# Fitting a helical minibinder to ribosomal protein uL23

The site on large ribosomal subunit protein uL23 from Finegoldia magna poses a problem of mixed chemistry. Aliphatic and aromatic side chains lie beside glutamates and exposed backbone, so a binder must cover greasy surface without stranding polar groups. All structures and outcomes here were computed, and none was measured.

Target sequence: MKSPYDIILKPIISEDSMEKMEDKKYVFKVDKNANKIEIRNAIEKIFDVKVKSVNTMNVKGKVKRMGAHSGKRSDWKKAIVALTEDSKEIEFFEGM

Starting 64-residue minibinder: SEEEEEEGGSEEARRRRARQVMPFAFAYLRILAGKDPELARRLMEELKGMDLESMLRFLKRIMN

Modelled complex:
Amino acid sequence: MKSPYDIILKPIISEDSMEKMEDKKYVFKVDKNANKIEIRNAIEKIFDVKVKSVNTMNVKGKVKRMGAHSGKRSDWKKAIVALTEDSKEIEFFEGM
Amino acid sequence: SEEEEEEGGSEEARRRRARQVMPFAFAYLRILAGKDPELARRLMEELKGMDLESMLRFLKRIMN
């Protein structure tokens, strides 16, 4: 079994993700081989929240120039996690 | 004091942006702590010592 911390890699910061956060939706970069069930379980375990739904999409890696030739960064998976209405938010203030 | 000038628009926008980014910072550190607790603790201590602008630059770097 993969650890929740191997499934959820990092949050994504963008204007879109910041807007979604106001609507109890959170955007994460996740393991590209993770399915929605694994993602839900990982988020609930890491953040102690209740997940209503998970939407995923594959994102193609950018082509990057590296000296005399170019290399392609690996593809990755984006997950948009919606919390239930009665769930607490993912909060940063535990005791400032 | 003099530093209480009406720079409210720009400074308030920076403070608002920081409040929007802070949940992401703690989410990142929570995830990191599951894999490398000592590194997460060190980064948390560094963040506590940073001013807002430095914190935002640091977070953008590590989350890219």

Each round compared a variant with the template, the best design up to that point.

## The target's C-terminal loop

Round 1 introduced P23T in binder helix 1 and M63I in helix 3. The starting design had no reliable docking position, so its contacts were unknown. The variant was far superior by the score and became the template. Thr23 lay against target Met21, Tyr26 and Ile90 and hydrogen-bonded to the Ile90 backbone. Ile63 touched target Lys10, Pro11 and Ile13, with a backbone hydrogen bond to Lys10. Removing proline may have steadied the helix, though neither substitution was tested alone.

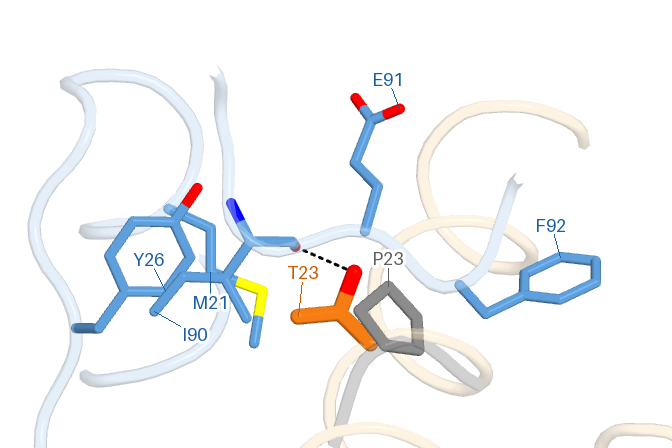
P23T near target Met21, Tyr26 and Ile90, with the old side chain gray, the new one orange and target residues blue. Only one of the repeated predictions is pictured each time, with dashes for its possible hydrogen bonds; some don't hold up in repeat predictions, and the text doesn't count them.

Round 2 paired F26Y with L52T. Binder Phe26 had rested on target Phe47, Ile90, Glu91 and Phe92, while Leu52 in helix 3 had no lasting contact. The pair came out ahead in the prediction and was kept. Tyr26 touched target Ile90, Glu91, Phe92 and Met96, and Thr52 stayed off the interface. A hydroxyl-bearing ring may suit this partly polar patch, but Thr52 could have contributed indirectly.

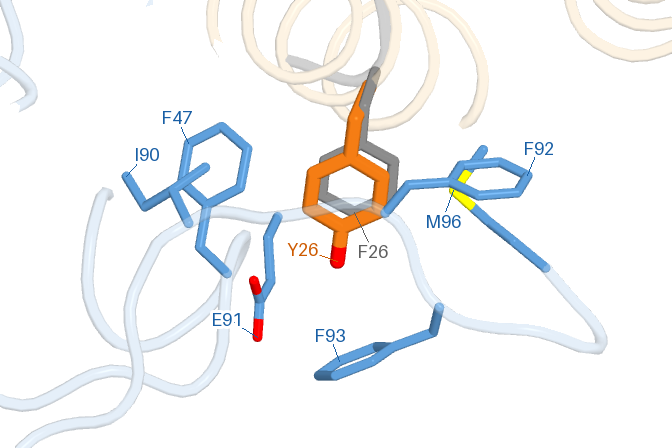
F26Y beside target Phe47, Ile90, Glu91, Phe92 and Met96.

## The N-terminal stretch and hydrophobic center

Round 3 tried K35R and E46R. Binder Lys35, in helix 1, had leaned on target Tyr5, and Glu46, in helix 2, had no regular partner. The prediction was essentially unchanged, so the template stayed. Arg35 kept Tyr5 and hydrogen-bonded to the backbone of target Leu9, to no evident benefit. Arg46 found no partner.

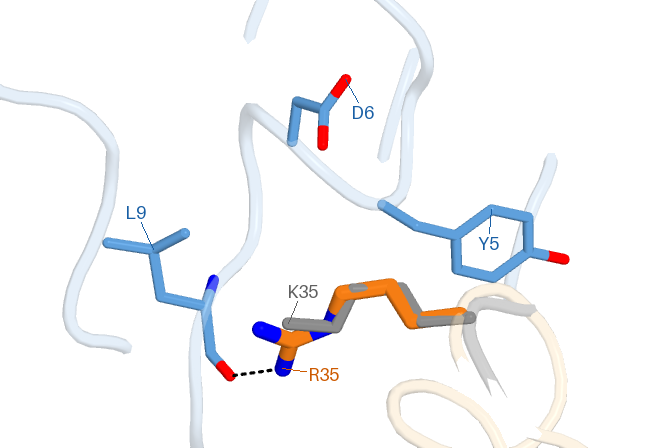
K35R near target Tyr5, Asp6 and Leu9.

Round 4 combined F24L, Y28V and L59I. Binder Phe24 had touched target Ile13, Met18 and Met21, Tyr28 had touched Lys10 and Pro11, and Leu59 in helix 3 had grazed Ile13. This variant was predicted to bind better and became the template. Leu24 kept the same partners, Val28 kept only Pro11, and Ile59 settled against Ile13. Binder Met44 reached target Phe92, while Ile63 left Pro11. Smaller side chains perhaps let helix 1 seat more comfortably, though the credit belongs to the set.

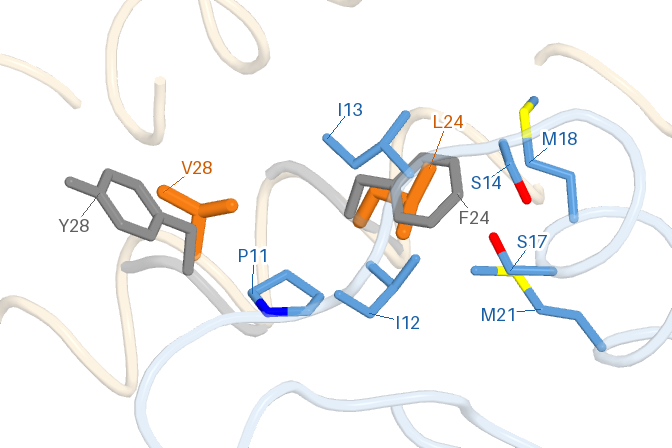
F24L and Y28V facing target Pro11, Ile13, Met18 and Met21.

Round 5 made M22R and A27L. Binder Met22 had no consistent contact, and Ala27 sat against target Pro11 and Phe47. The variant scored about level and was not adopted. Arg22 brushed target Phe92, and Leu27 added target Phe28 and Ile90, but binder Ile31 lost target Leu9. The extra bulk may simply have traded one contact for others.

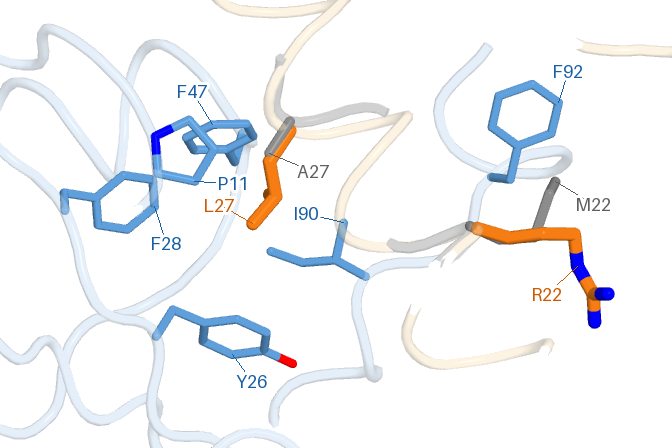
A27L and M22R with target Pro11, Phe28, Phe47, Ile90 and Phe92.

Round 6 put M22R with M55R, replacing two binder methionines that lacked stable target contacts. Again the prediction hardly moved, and the template stood. Arg22 skimmed target Phe92, and Arg55 stayed clear. Binder Lys35 gained a hydrogen bond to the target Tyr5 backbone, while Ile31 lost target Leu9 and Met44 lost Phe92. Both substituted positions seemed peripheral enough to accept charge.

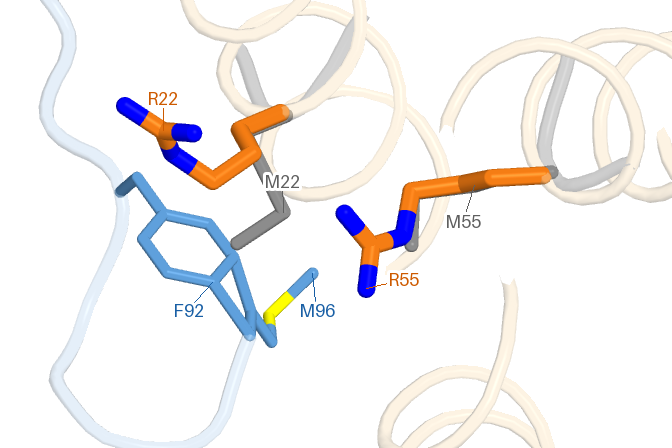
M22R and M55R, shown with target Phe92 and Met96.

## The polar rim

Round 7 brought together Q20I, M22R and K35R. Binder Gln20 had touched target Met18 and Met21 and hydrogen-bonded to Glu22 and the Met18 backbone. Met22 had been free, and Lys35 lay on target Tyr5. The variant came out behind in the prediction and was dropped. Ile20 stayed in contact but made neither hydrogen bond. Binder Arg19 lost its salt bridge to target Glu22, and Thr23 its bond to Ile90, although Arg35 paired with target Asp6. Since both arginines had been tolerated before, losing the glutamine was the likeliest cause.

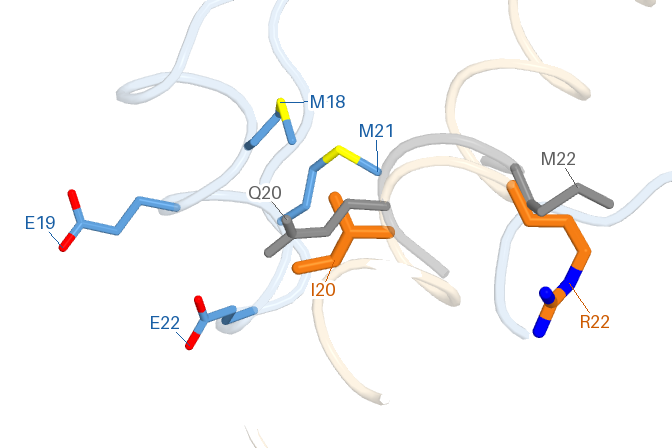
Q20I and M22R, shown with target Met18, Glu19, Met21 and Glu22.

Round 8 tested R16K and M44L. Binder Arg16 had rested against target Glu22, and Met44 against Phe92. The result was roughly a tie by the score, leaving the template in place. Lys16 kept Glu22 and formed a salt bridge with target Glu19, whereas Leu44 lost Phe92. These effects may have canceled, or both may have been small.

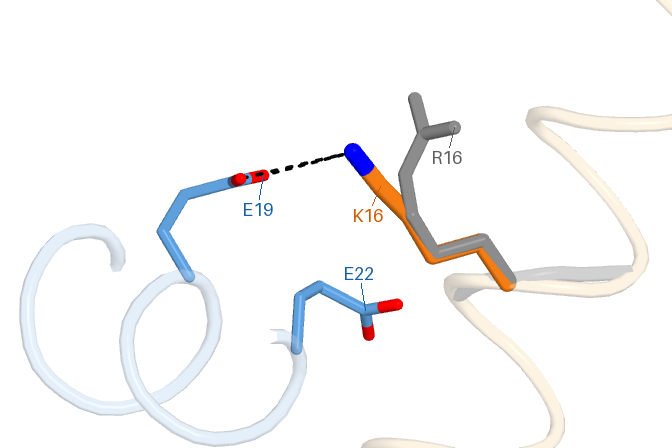
R16K beside target Glu19 and Glu22.

Round 9 coupled R16K with R30L. Besides Arg16's contact with target Glu22, the template had Arg30 lying across target Ile46 and Phe47 and hydrogen-bonding to the Ile46 backbone. The variant was predicted to bind worse and was set aside. Lys16 still touched Glu22, but Leu30 retained only Phe47, and binder Tyr26, Ile31 and Met44 each lost a partner. Arginine probably suited position 30 because its long stem covers hydrophobic surface while its tip reaches backbone.

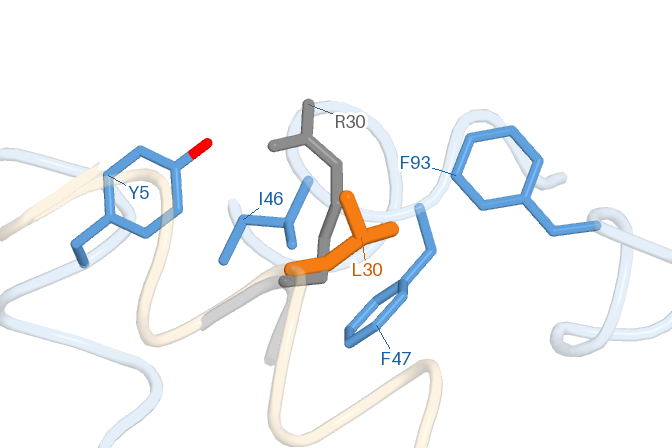
R30L near target Ile46 and Phe47.

## The helix 1 face, from Met18 to Tyr5

Round 10 introduced V21Q, Y26L and K35L. Binder Val21 had grazed target Met18, Tyr26 had spanned Phe47, Ile90, Glu91 and Phe92, and Lys35 had touched Tyr5. Far inferior by the score, the variant was discarded. It had no dependable placement, so no new contacts could be read. Losing the ring at 26 was one plausible cause among three.

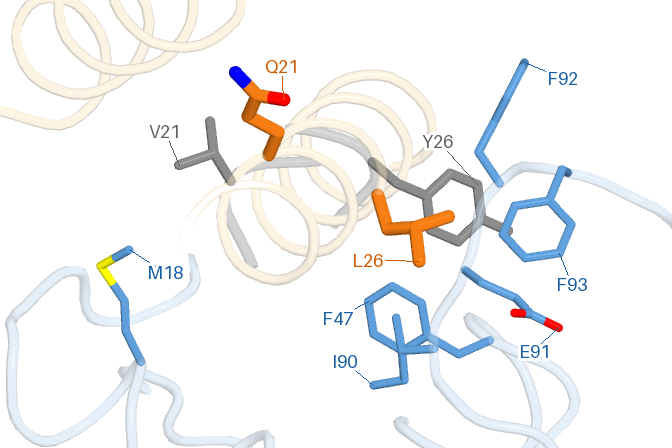
Y26L and V21Q overlaid on the template's pose, with target Met18, Phe47, Ile90 and Phe92.

Round 11 made R19K and L24E. Binder Arg19 had formed a salt bridge with target Glu22, and Leu24 had nestled among Ile13, Met18 and Met21. The pair came out far behind in the prediction and was rejected. The model could not settle on a complex. Lysine preserved the charge at 19, so suspicion fell on the carboxylate, which is costly to bury among hydrophobic residues.

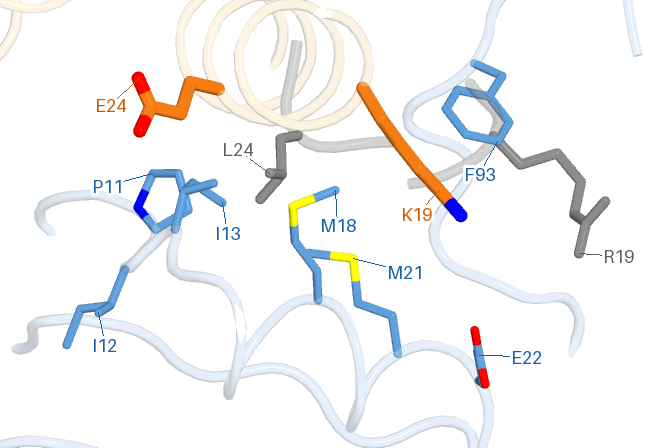
L24E and R19K with target Ile13, Met18, Met21 and Glu22.

Round 12 combined R16Y, Y26N and I31L. Binder Arg16 had touched target Glu22, Tyr26 the patch around Phe47 and Phe92, and Ile31 had met Ile8, Leu9, Lys10, Phe28 and Phe47. The variant was inferior by the score and was not kept. Tyr16 and Asn26 hydrogen-bonded to the backbones of target Glu22 and Ile90, respectively, and Leu31 exchanged Leu9 for Pro11 and Ile46. However, Asn26 missed Phe47, and binder Arg19 and Gln20 lost their polar links to Glu22. The new bonds apparently did not repay these losses.

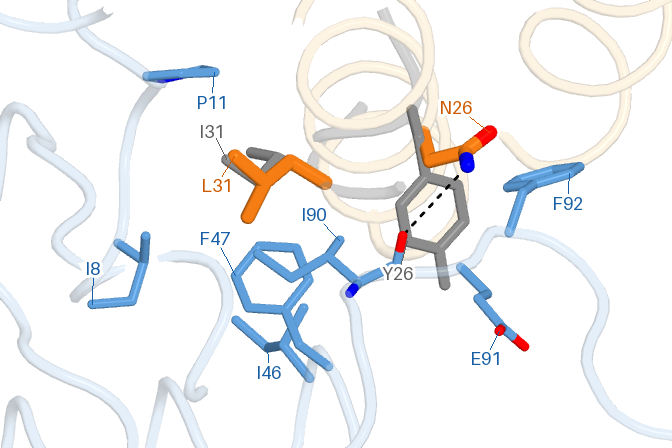
I31L and Y26N with target Ile8, Pro11, Phe47, Ile90 and Phe92.

Round 13 tried G34L, K35R and I59M. Binder Gly34 had only skirted target Tyr5, Lys35 had lain against it, and Ile59 against Ile13. Predicted binding was much worse, and the template remained. Leu34 reached target Tyr5 and Ile46, and Arg35 kept Tyr5, but Met59 scarcely met Ile13. Binder Thr23 lost target Tyr26, and Ile31 swapped Leu9 for Pro11. Crowding at 34 was possible, though the contacts did not explain so large a drop.

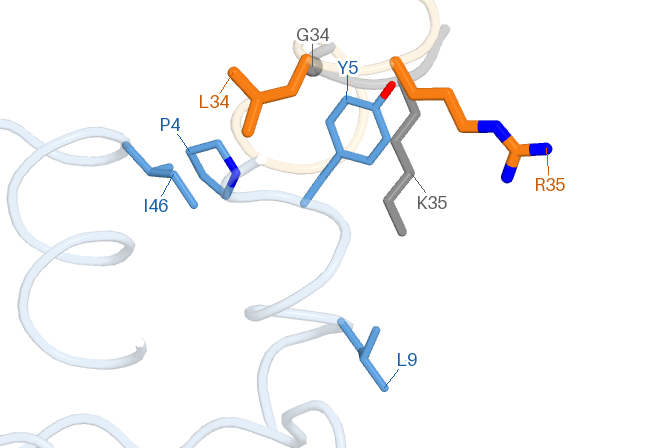
K35R and G34L near target Tyr5, Leu9 and Ile46.

Round 14 joined R16Y to Y26M, again altering the binder residues facing target Glu22 and the Phe47 and Phe92 patch. The variant came out behind in the prediction and was dropped. Met26 held only Phe92, suggesting that a flexible chain covered less than a ring. Tyr16 bonded to the Glu22 backbone, and Arg19 and Gln20 again lost their links to that residue, so it may have shared the blame.

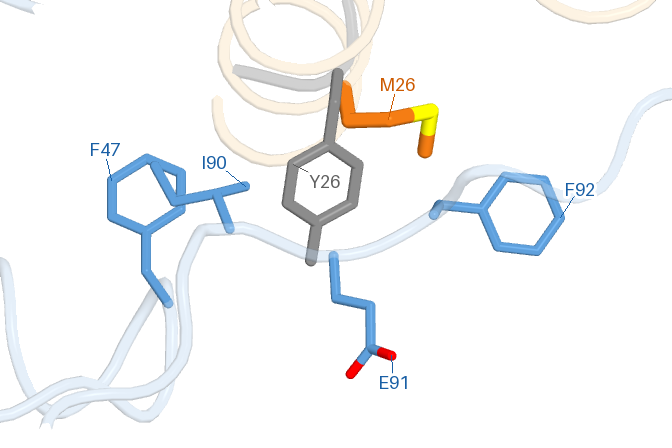
Y26M facing target Phe47, Ile90, Glu91 and Phe92.

## The surface around Pro11, Ile13 and Phe47

Round 15 paired L24E with V28L. Binder Leu24 had touched target Ile13, Met18 and Met21, and Val28 had touched Pro11. The variant was predicted to bind far worse and was discarded. As in round 11, no credible complex emerged, which strengthened the case against glutamate at 24 without isolating it.

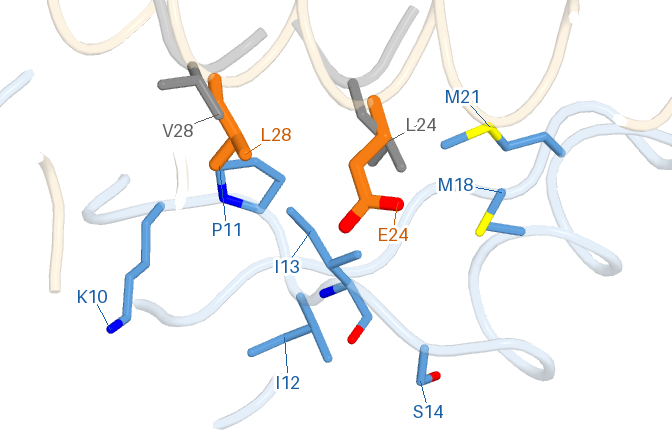
L24E and V28L overlaid on the template's pose, with target Pro11, Ile13, Met18 and Met21.

Round 16 restored three starting residues through L24F, Y26F and I63M. Binder Leu24 had faced target Ile13, Met18 and Met21, Tyr26 the aromatic patch, and Ile63 had met Lys10 and Ile13. The result was far inferior by the score and was not adopted. All three positions nevertheless kept their partners, and Met63 added target Pro11. Binder Leu56 gained target Met18, while Met44 lost Phe92. These contacts offered little explanation.

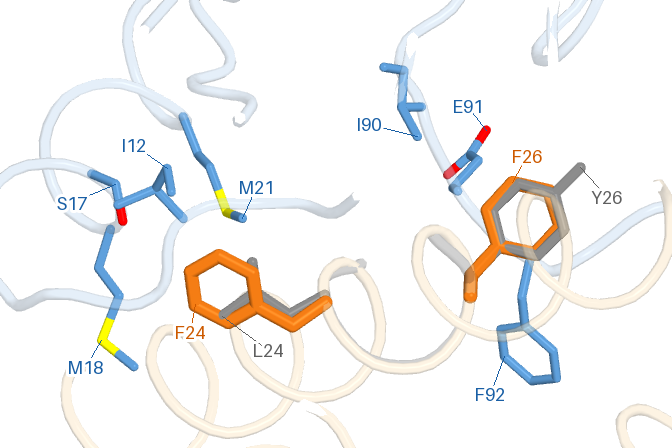
Y26F and L24F with target Met18, Met21, Ile90 and Phe92.

Round 17 introduced R30E, I59H and I63M. Binder Arg30 had engaged target Ile46 and Phe47, Ile59 had touched Ile13, and Ile63 both Lys10 and Ile13. The variant fell far behind in the prediction and was rejected. Its docking was too uncertain to interpret. Glutamate cannot donate arginine's hydrogen bond, and histidine is more polar than isoleucine, so several changes could have mattered.

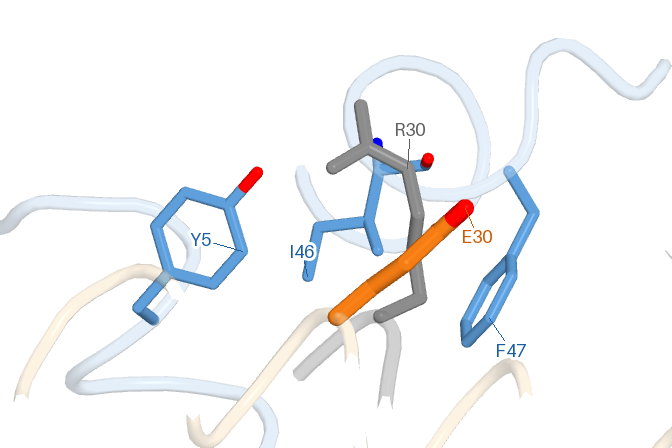
R30E overlaid on the template's pose, near target Tyr5, Ile46 and Phe47.

Round 18 made A27P and I31V. Binder Ala27 had sat against target Pro11 and Phe47, and Ile31 against Ile8, Leu9, Lys10, Phe28 and Phe47. Predicted binding was far worse, so the template stayed. No trustworthy placement was found. Proline may have distorted helix 1, and the shorter valine may have left a gap.

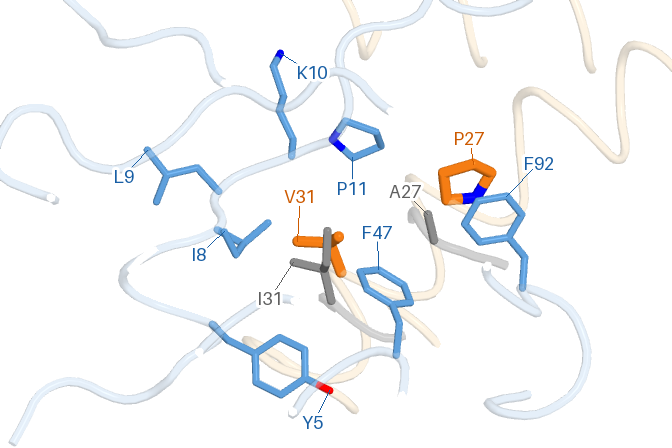
I31V and A27P with target Ile8, Leu9, Lys10, Pro11 and Phe47.

## What this target wants from a binder

The best design was the round 4 template, carrying P23T, F24L, F26Y, Y28V, L52T, L59I and M63I. It was far superior to the start by the score, with a confidently modelled interface.

Final sequence: SEEEEEEGGSEEARRRRARQVMTLAYAVLRILAGKDPELARRLMEELKGMDTESMLRFIKRIIN

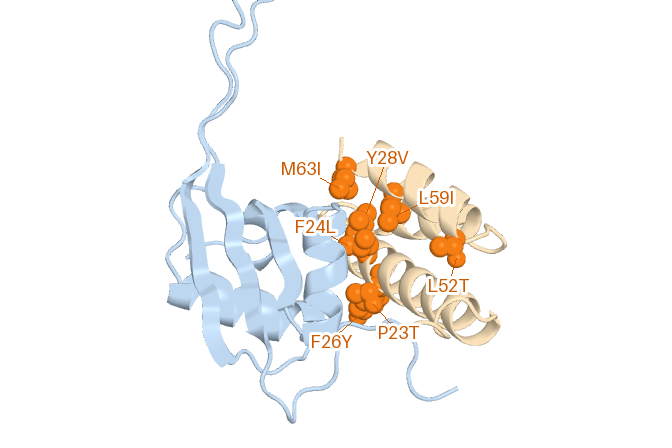
The final complex, with the target pale blue, the binder pale orange and side chains that differ from the start as orange spheres.

The predictions favored a hydrophobic face on helix 1. Binder Leu24 met target Ile13, Met18 and Met21, Ala27 and Val28 covered Pro11, and Ile31 reached Ile8, Phe28 and Phe47. Tyrosine was preferred at binder position 26, against target Phe47 and the Ile90 to Phe92 loop. From helix 3, Ile59 and Ile63 added aliphatic cover over target Ile13.

Around that face, the predictions favored side chains able to form polar bonds. Binder Gln20, Thr23 and Arg30 bonded to the target backbone at Met18, Ile90 and Ile46, while Arg17 and Arg19 paired with target Glu15 and Glu22. Binder positions 22, 46 and 55 tolerated arginine without gain.

The predictions argued against proline within this face, acids at binder positions 24 or 30, nonaromatic residues at 26, and purely hydrophobic replacements at 20 or 30, although each was tested only alongside other substitutions.